Designing an antibody Fv against Cullin-associated NEDD8-dissociated protein 1

Target sequence: MASVSYQIANLLEKMTSTDKDFRFMATNDLMSELQKDNIKLDDDSERKVVKMLLKLLEDKNGEVQNLAVKWYTYI

Starting heavy (HC) and light (LC) chains, each numbered sequentially: VH: EVQLVQSGPEVKKPGASIKVSCRASGYSFKHLLLTWVRQAPGQGLEWMGWIVNEGGITNSAQKFQGRVTMTTDTSTSTAYMEVRSLRSDDTAVYYCARISSSSDYSNGLDYWGQGTLVTVSS VL: DIVMTQSPLSLPVTLGQPASISCRSSRGLLSRNGTDYLNWFQQRPGQSPRRLIHNAHNRASGVPDRFSGSGSRTDFTLKISRVEAEDVGVYYCMQDYDTLNTFGQGTKVEIK

Predicted structure:
């Protein structure tokens, strides 16, 4: 859906923020959005999400990194 | 059924290296992570680090950085942990454990290997 | 590193009686998403550890309901409502609030 796509793109952008609190909350919000029953990602969006999670697995903030671990093993 | 089967016990001299293996079965190994934990005789559990099974991203406790290398071979569903420059205080049982999560994000260390005793003595 | 401190370190118990183990962390484990990232493990003699509790109070699959976890932030408790002989072993708390996980020292539970 268009509004879901905008939400995903916005969250992906925030996951690149220099502010660790924005990265943490954006990652958490993305997890919540992707667990909703009617969410469908196209292949390009799905690849972007996986790529971002792989980047966050190397995040220098331990709380962000730990959240990325939990999310990566979920999907 | 999920299983983690580790290599057998080993005796090493100080200064040598040890590579412990952990073979996974019963799940999709390459989509998850593994954690390594050790336990010196009569002591508590000590977290060493984790590895992303595909691609090999790792994270480890500061005391092990520089001496410990974690790797995987996804074609055989096997993880490896190597400790170099062994000292007597590296004598321990070494465990691998699976990191996995559910919808409540409440996972980590849900299945453990049987442990590998590594004895370092002169 | 987040330091996890357990008490007591040794806990002699009587069969059928309750037991309680305390775990305190050097910083709060309550995440901004409302979850306390605290786990409890049991290690029976000669065996590998097994997870009992995650997220401070959630029992892992197959864990008897006599085990319960409580607490928040820095202070956590594992309770066994009625100790059985099979509960002998060492119990560890572990935080996964930070990706650099840490364990408590362990509490040895034995039947007196």
């Amino acid at each position: 859906m268009a509004s879901v796509s905008y939400q995903i793109a916005n969250l992906l952008e925030k996951m690149t923020s220099t502010d660790k609190d924005f990265r943490f909350m954006a990652t958490n919000d993305l997890m919540s959005e992707l667990q909703k029953d009617n969410i469908k990602l196209d292949d390009d969006s799905e690849r972007k999400v996986v790529k971002m999670l792989l980047k966050l697995l190397e995040d220098k903030n331990g709380e962000v990194q730990n959240l990325a671990v939990k999310w990566y093993t979920y999907i | 059924e999920v299983q983690l089967v580790q290599s057998g016990p080993e005796v090493k001299k100080p200064g040598a290296s040890i590579k412990v293996s952990c073979r996974a079965s019963g799940y999709s190994f390459k989509h998850l992570l593994l954690t390594w934990v050790r336990q010196a005789p009569g002591q508590g559990l000590e977290w060493m680090g984790w590895i992303v099974n595909e691609g090999g991203i790792t994270n480890s406790a500061q005391k092990f950085q520089g001496r410990v290398t974690m790797t995987t071979d996804t074609s055989t569903s096997t993880a490896y942990m190597e400790v170099r420059s062994l000292r007597s205080d590296d004598t321990a049982v070494y465990y691998c454990a699976r990191i996995s999560s559910s919808s409540d994000y409440s996972n980590g260390l849900d299945y453990w290997g049987q442990g590998t005793l590594v004895t370092v003595s002169s | 590193d987040i330091v996890m401190t357990q008490s007591p370190l040794s806990l002699p118990v009587t069969l059928g009686q309750p037991a309680s183990i305390s775990c305190r962390s050097s910083r709060g484990l309550l995440s901004r998403n409302g979850t306390d990232y605290l786990n409890w493990f049991q290690q029976r003699p000669g065996q590998s550890p097994r997870r009992l509790i995650h997220n401070a109070h959630n029992r892992a699959s197959g864990v008897p309901d006599r085990f319960s976890g409580s607490g928040s932030r820095t202070d956590f408790t594992l309770k066994i409502s009625r100790v059985e002989a099979e509960d002998v072993g060492v119990y560890y708390c572990m935080q996964d609030y930070d990706t650099l996980n840490t364990f408590g020292q362990g509490t040895k539970v034995e039947i007196k």

All structures here, and all verdicts on whether an edit helps, harms or preserves binding, are computed rather than measured.

1. With the starting design as the template, what do HC Tyr105 to Asp and LC Asp98 to Leu do? Prediction: binding is essentially unchanged, so the template stays. In CDR-H3, Tyr105 lies against target Met31, Gln35 and Tyr74 and hydrogen-bonds to Gln35, whereas the short Asp only grazes target Lys70. Leu98 meets target Gly62 as Asp did, and LC Asp96 loses its salt bridge to Lys70. The contacts do not explain why these losses cost so little.

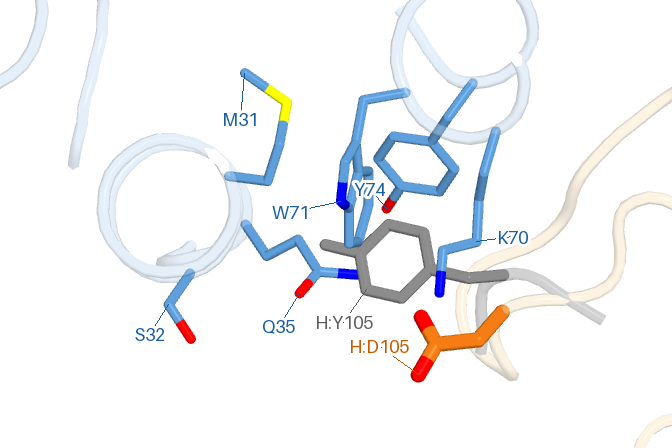
HC Tyr105 to Asp, with the old side chain gray, the new one orange, and target residues including Met31, Gln35 and Tyr74 blue. Only one of the repeated predictions is pictured each time, with dashes for its possible hydrogen bonds; the text follows the consensus of the predictions, so the two can differ.

2. How does LC Thr99 to Ser fare? Prediction: this candidate ranks higher and becomes the template. The CDR-L3 residue keeps its backbone hydrogen bond with target Gly62 and its packing on Gln65 and Asn66, and adds a hydrogen bond to Gln65. Without the methyl group, the hydroxyl may orient more freely. HC Val52 also gains contact with target Leu57.

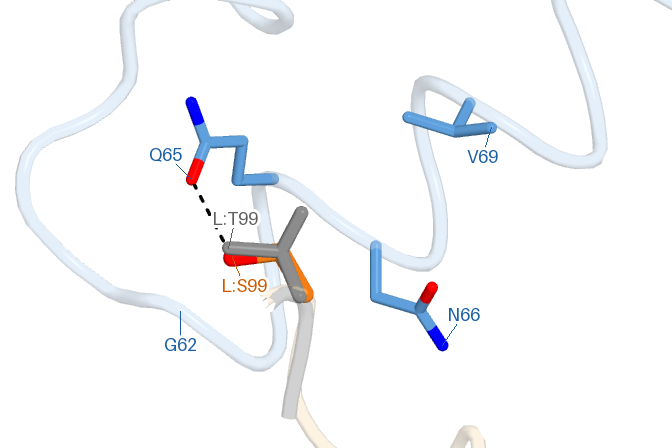
LC Thr99 to Ser beside target Gly62, Gln65 and Asn66.

3. What follows from HC Tyr105 to Met with LC Arg32 to His? Prediction: binding is about level, and neither edit is kept. Met105 covers target Met31, Gln35 and Tyr74 but gives up the hydrogen bond to Gln35. In CDR-L1, His32 stays against target Phe24 and replaces the salt bridge to Asp21 with a hydrogen bond. Similar surface coverage may account for the tie.

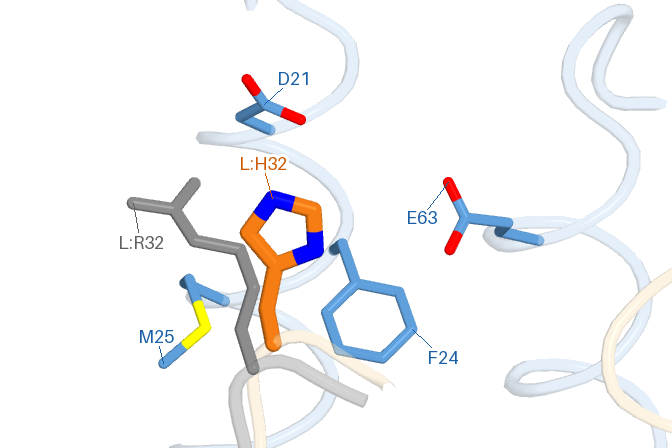
LC Arg32 to His near target Asp21 and Phe24.

4. Is there room for HC Val52 to Ile? Prediction: the candidate is a poorer binder and is dropped. Either residue at this CDR-H2 position touches target Leu57 and Tyr72. With Ile, HC Glu54 reaches target Leu54, but HC Leu32 and Leu33 lose target Thr73 and Tyr72, respectively. The extra carbon may push the neighboring loop away from the helix.

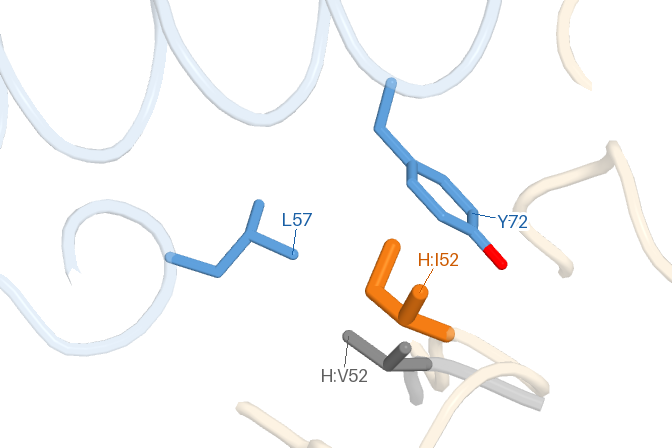
HC Val52 to Ile beside target Leu57 and Tyr72.

5. What happens with HC Ile99 to Val and LC Ser99 to Asp? Prediction: binding is sharply reduced, with no reliable complex, and the template stands. Ile99 only skimmed target Val69 and Thr73, while Ser99 sat closely against Gly62, Gln65 and Asn66. Burying a carboxylate there could be costly, though the edits are not separated.

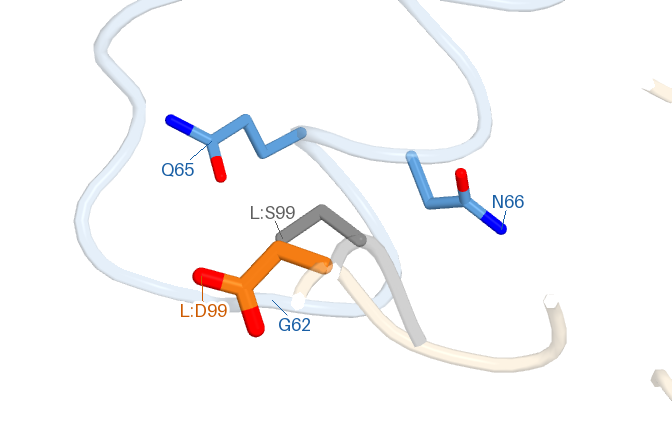
LC Ser99 to Asp with target Gly62, Gln65 and Asn66.

6. What about HC Gly55 to Arg plus HC Asp104 to Phe? Prediction: the pair strengthens binding and is carried forward. Neither original residue held a steady contact. Now Arg55 rests on target Leu54, and Phe104 spreads over target Met31, Ser32, Gln35 and Tyr74, a partly hydrophobic patch suited to an aromatic ring. HC Asn107 gains hydrogen bonds to target Lys70 and Thr73, although LC Asn33 loses its bond to Asn28. Either edit, or both, may be responsible.

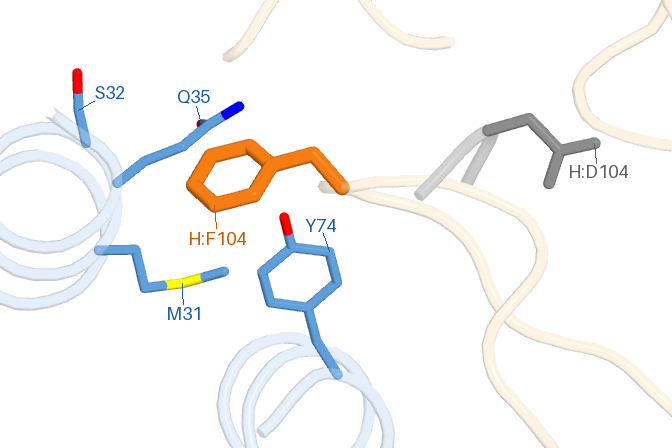
HC Asp104 to Phe near target Met31, Ser32, Gln35 and Tyr74, with the old binder laid onto the new pose.

7. Where do HC Ile57 to Lys and LC Ser99 to Thr lead? Prediction: the candidate ranks far lower, yields no dependable pose and is discarded. Ile57 had packed against target Leu57 and Glu58, and Ser99 had hydrogen-bonded to target Gln65. Since the starting design accommodated Thr99, suspicion falls on swapping a branched hydrophobe for charged Lys, but that remains an inference.

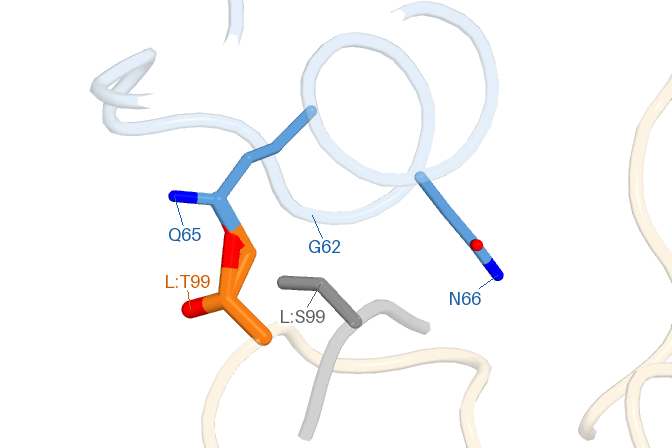
LC Ser99 to Thr with target Gly62, Gln65 and Asn66.

8. What is the effect of LC Arg32 to Leu with LC Tyr97 to Leu? Prediction: binding is improved, giving a new template. Arg32 formed salt bridges with target Asp21 and Glu63 but also sat near the like-charged Lys20. Leu32 packs against Asp21, Phe24 and Met25 without that repulsion. Leu97 still touches target Glu63, minus the tyrosine's hydrogen bond, and LC Asn33 regains its bond to target Asn28. Nonpolar fit may outweigh the lost polar contacts, though the credit cannot be divided.

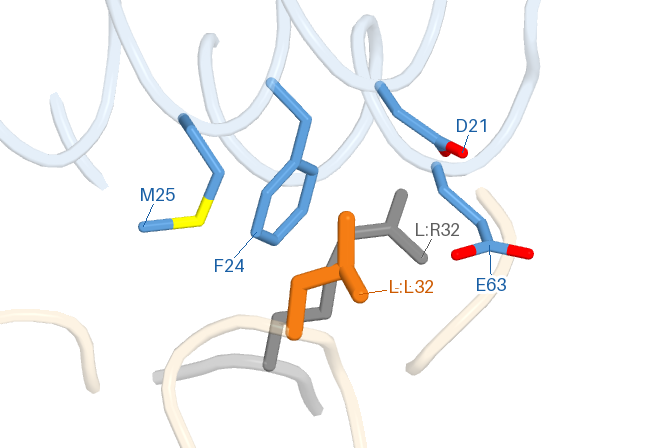
LC Arg32 to Leu beside target Asp21, Phe24 and Met25.

9. How does HC His31 to Arg compare? Prediction: it outperforms the template in silico and replaces it. In CDR-H1, His31 hardly reached target Tyr72. The longer Arg hydrogen-bonds to the backbone of target Ile75, which plausibly outweighs the packing lost between LC Asn33 and target Asn28.

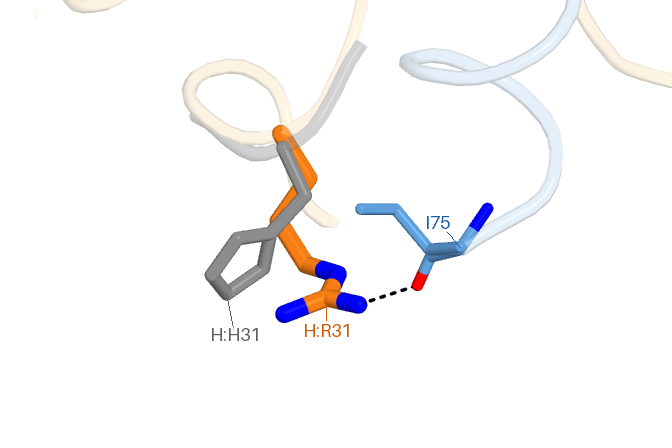
HC His31 to Arg near target Ile75.

10. What comes of HC Ser100 to Asp with LC Leu97 to Tyr? Prediction: this is a much poorer binder, and the template is retained. Ser100 brushed target Thr73, and Asp brushes Lys70 instead. Tyr97 recovers the hydrogen bond to target Glu63 but lacks the backbone bond to Asn66. Despite some new contacts nearby, HC Leu32, Leu33 and Arg55 lose their hold on target Thr73, Tyr72 and Leu54, respectively, suggesting that the heavy chain sits less well.

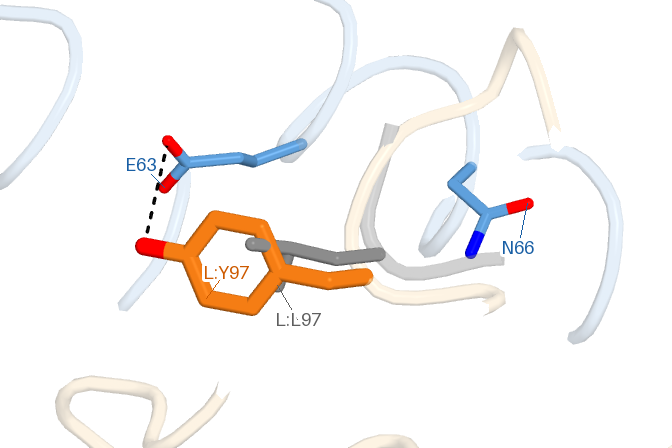
LC Leu97 to Tyr beside target Glu63 and Asn66.

11. How do HC Phe104 to Leu and HC Asn107 to Tyr perform? Prediction: they weaken binding and are set aside. Leu104 keeps target Met31 and Gln35 but misses Ser32 and Tyr74. Tyr107 leans on target Lys70 without the amide's hydrogen bonds to Lys70 and Thr73. Either loss could explain the decline.

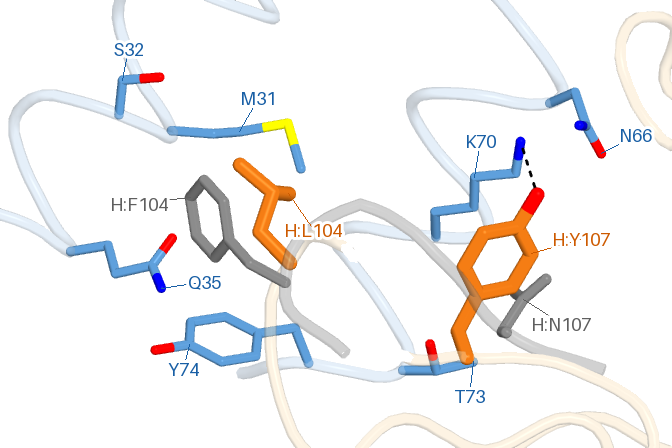
HC Phe104 to Leu and Asn107 to Tyr, with target residues including Met31, Lys70, Thr73 and Tyr74.

12. What does HC Glu54 to Asp change? Prediction: the candidate underperforms in silico and is not adopted. Glu54 scarcely met target Tyr72, while Asp packs on it and forms a hydrogen bond. However, HC Leu33 loses Tyr72, and HC Phe104 loses target Ser32. The new bond may come at the expense of more useful packing.

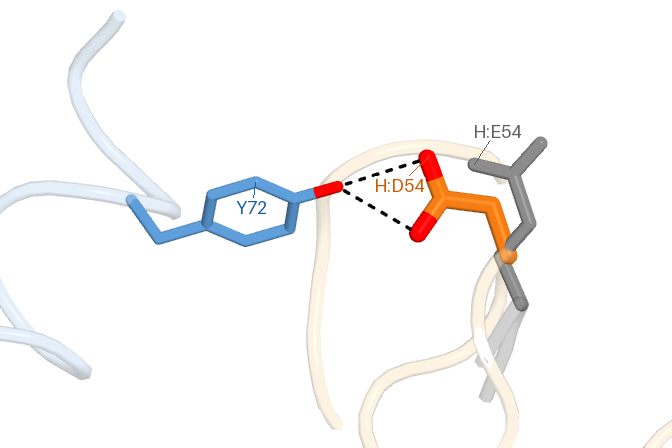
HC Glu54 to Asp beside target Tyr72.

13. Does HC Ser102 to Tyr matter? Prediction: it ranks about the same, leaving the template in place. Neither side chain makes lasting contact with the target, although neighboring HC Ser101 gains target Thr73. This CDR-H3 position probably faces solvent, where a ring adds little.

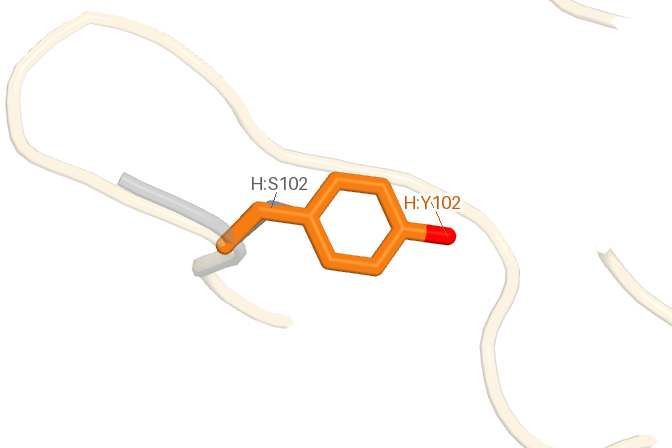
HC Ser102 to Tyr, with no target residue close enough to draw.

14. What results from HC Ile99 to Asn with HC Ser101 to Pro? Prediction: binding is reduced, so both are dropped. Position 99 remains marginal to target Thr73, and Pro101 loosens the packing that Ser made with target Tyr74. HC Ser100 gains a backbone bond to Thr73, but HC Asn107 loses its bonds to target Lys70 and Thr73. Either edit might reshape CDR-H3.

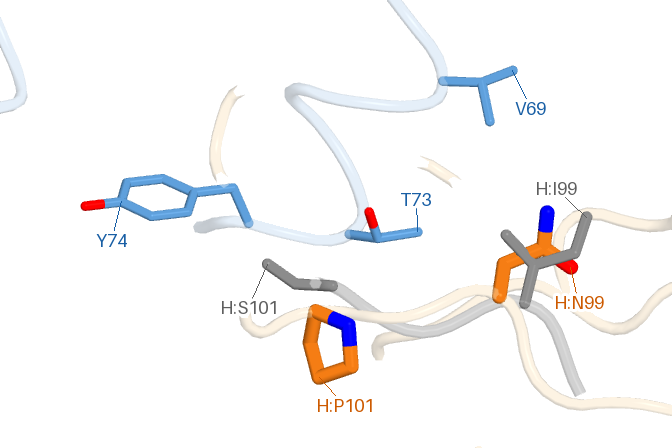
HC Ser101 to Pro and Ile99 to Asn near target Val69, Thr73 and Tyr74.

15. What does HC Ser100 to Asp do alone? Prediction: it ranks lower and is not kept. Asp again trades a glancing contact with target Thr73 for one with Lys70, forming no salt bridge. HC Leu32, Ser101 and Asn107 lose packing on target Thr73, Tyr74 and Lys70, respectively, which new packing by HC Arg31 and Ser101 apparently cannot offset. The steeper fall in candidate 10 suggests that LC Tyr97 added harm there.

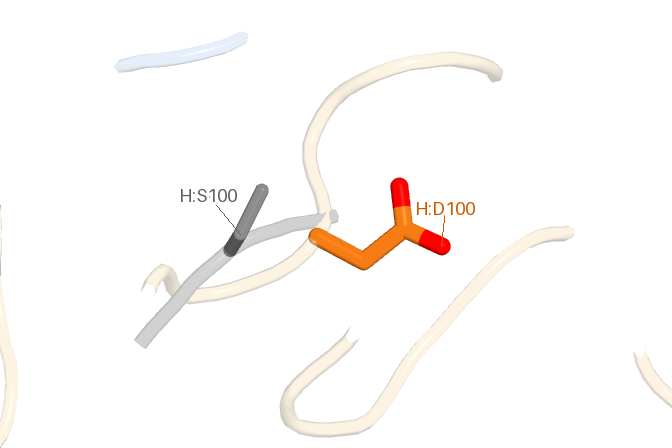
HC Ser100 to Asp, with no target residue near enough to show.

16. How does HC Ile99 to Asn fare alongside LC Asn101 to Tyr? Prediction: the pair weakens binding, and the template holds. Tyr101 turns a faint contact with target Asn66 into a hydrogen bond, while Asn99 stays peripheral to target Thr73. HC Arg31 loses its bond to target Ile75, and HC Asn107 its bonds to Lys70 and Thr73. The Asn107 loss echoes candidate 14, hinting that Ile99 supports the loop.

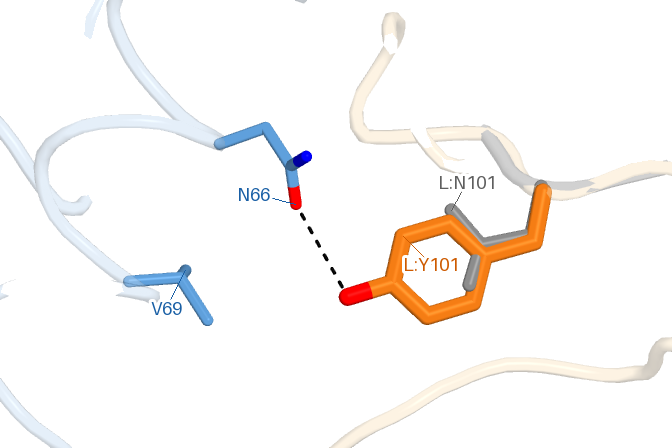
LC Asn101 to Tyr beside target Asn66 and Val69.

Candidate 9 is the best overall and a far better predicted binder than the start. It carries HC Arg31, Arg55 and Phe104, with LC Leu32, Leu97 and Ser99.

Final sequences: VH: EVQLVQSGPEVKKPGASIKVSCRASGYSFKRLLLTWVRQAPGQGLEWMGWIVNERGITNSAQKFQGRVTMTTDTSTSTAYMEVRSLRSDDTAVYYCARISSSSFYSNGLDYWGQGTLVTVSS VL: DIVMTQSPLSLPVTLGQPASISCRSSRGLLSLNGTDYLNWFQQRPGQSPRRLIHNAHNRASGVPDRFSGSGSRTDFTLKISRVEAEDVGVYYCMQDLDSLNTFGQGTKVEIK

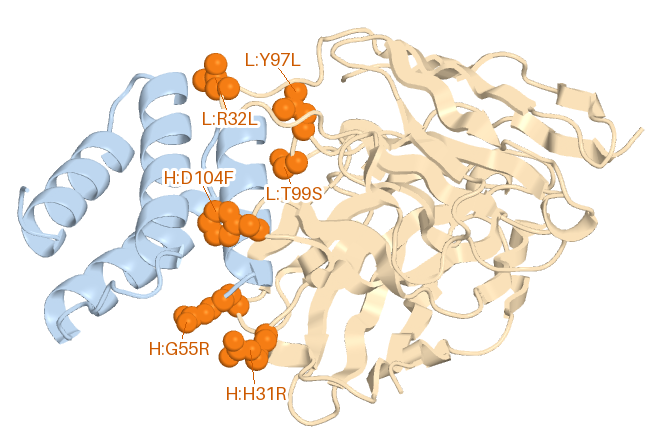
The whole final complex, with the target pale blue, the binder pale orange and the side chains that differ from the start as orange spheres.

The predictions favor hydrophobic cover on the target's helices: HC Leu32, Leu33, Trp50, Val52 and Ile57 across target Leu57, Val69, Tyr72 and Thr73, an aromatic at HC 104 over Met31 and Tyr74, and Leu at LC 32 against Phe24 and Met25. Positions 104 and 32 changed only in paired edits, so those preferences are less certain, as are HC Arg55 and LC Leu97.

Favored polar contacts come from a small hydroxyl at LC 99 for target Gln65, a long donor at HC 31 for the Ile75 backbone, and an amide at HC 107 for Lys70 and Thr73. LC Arg27 and Asp96 supply opposite charges for target Glu63 and Lys70.

The predictions disfavor extra bulk at HC 52, Asp at HC 54 or 100, and new hydrogen bonds that displace existing contacts. More tentatively, they argue against charge at HC 57 or LC 99 and against replacing HC Ile99.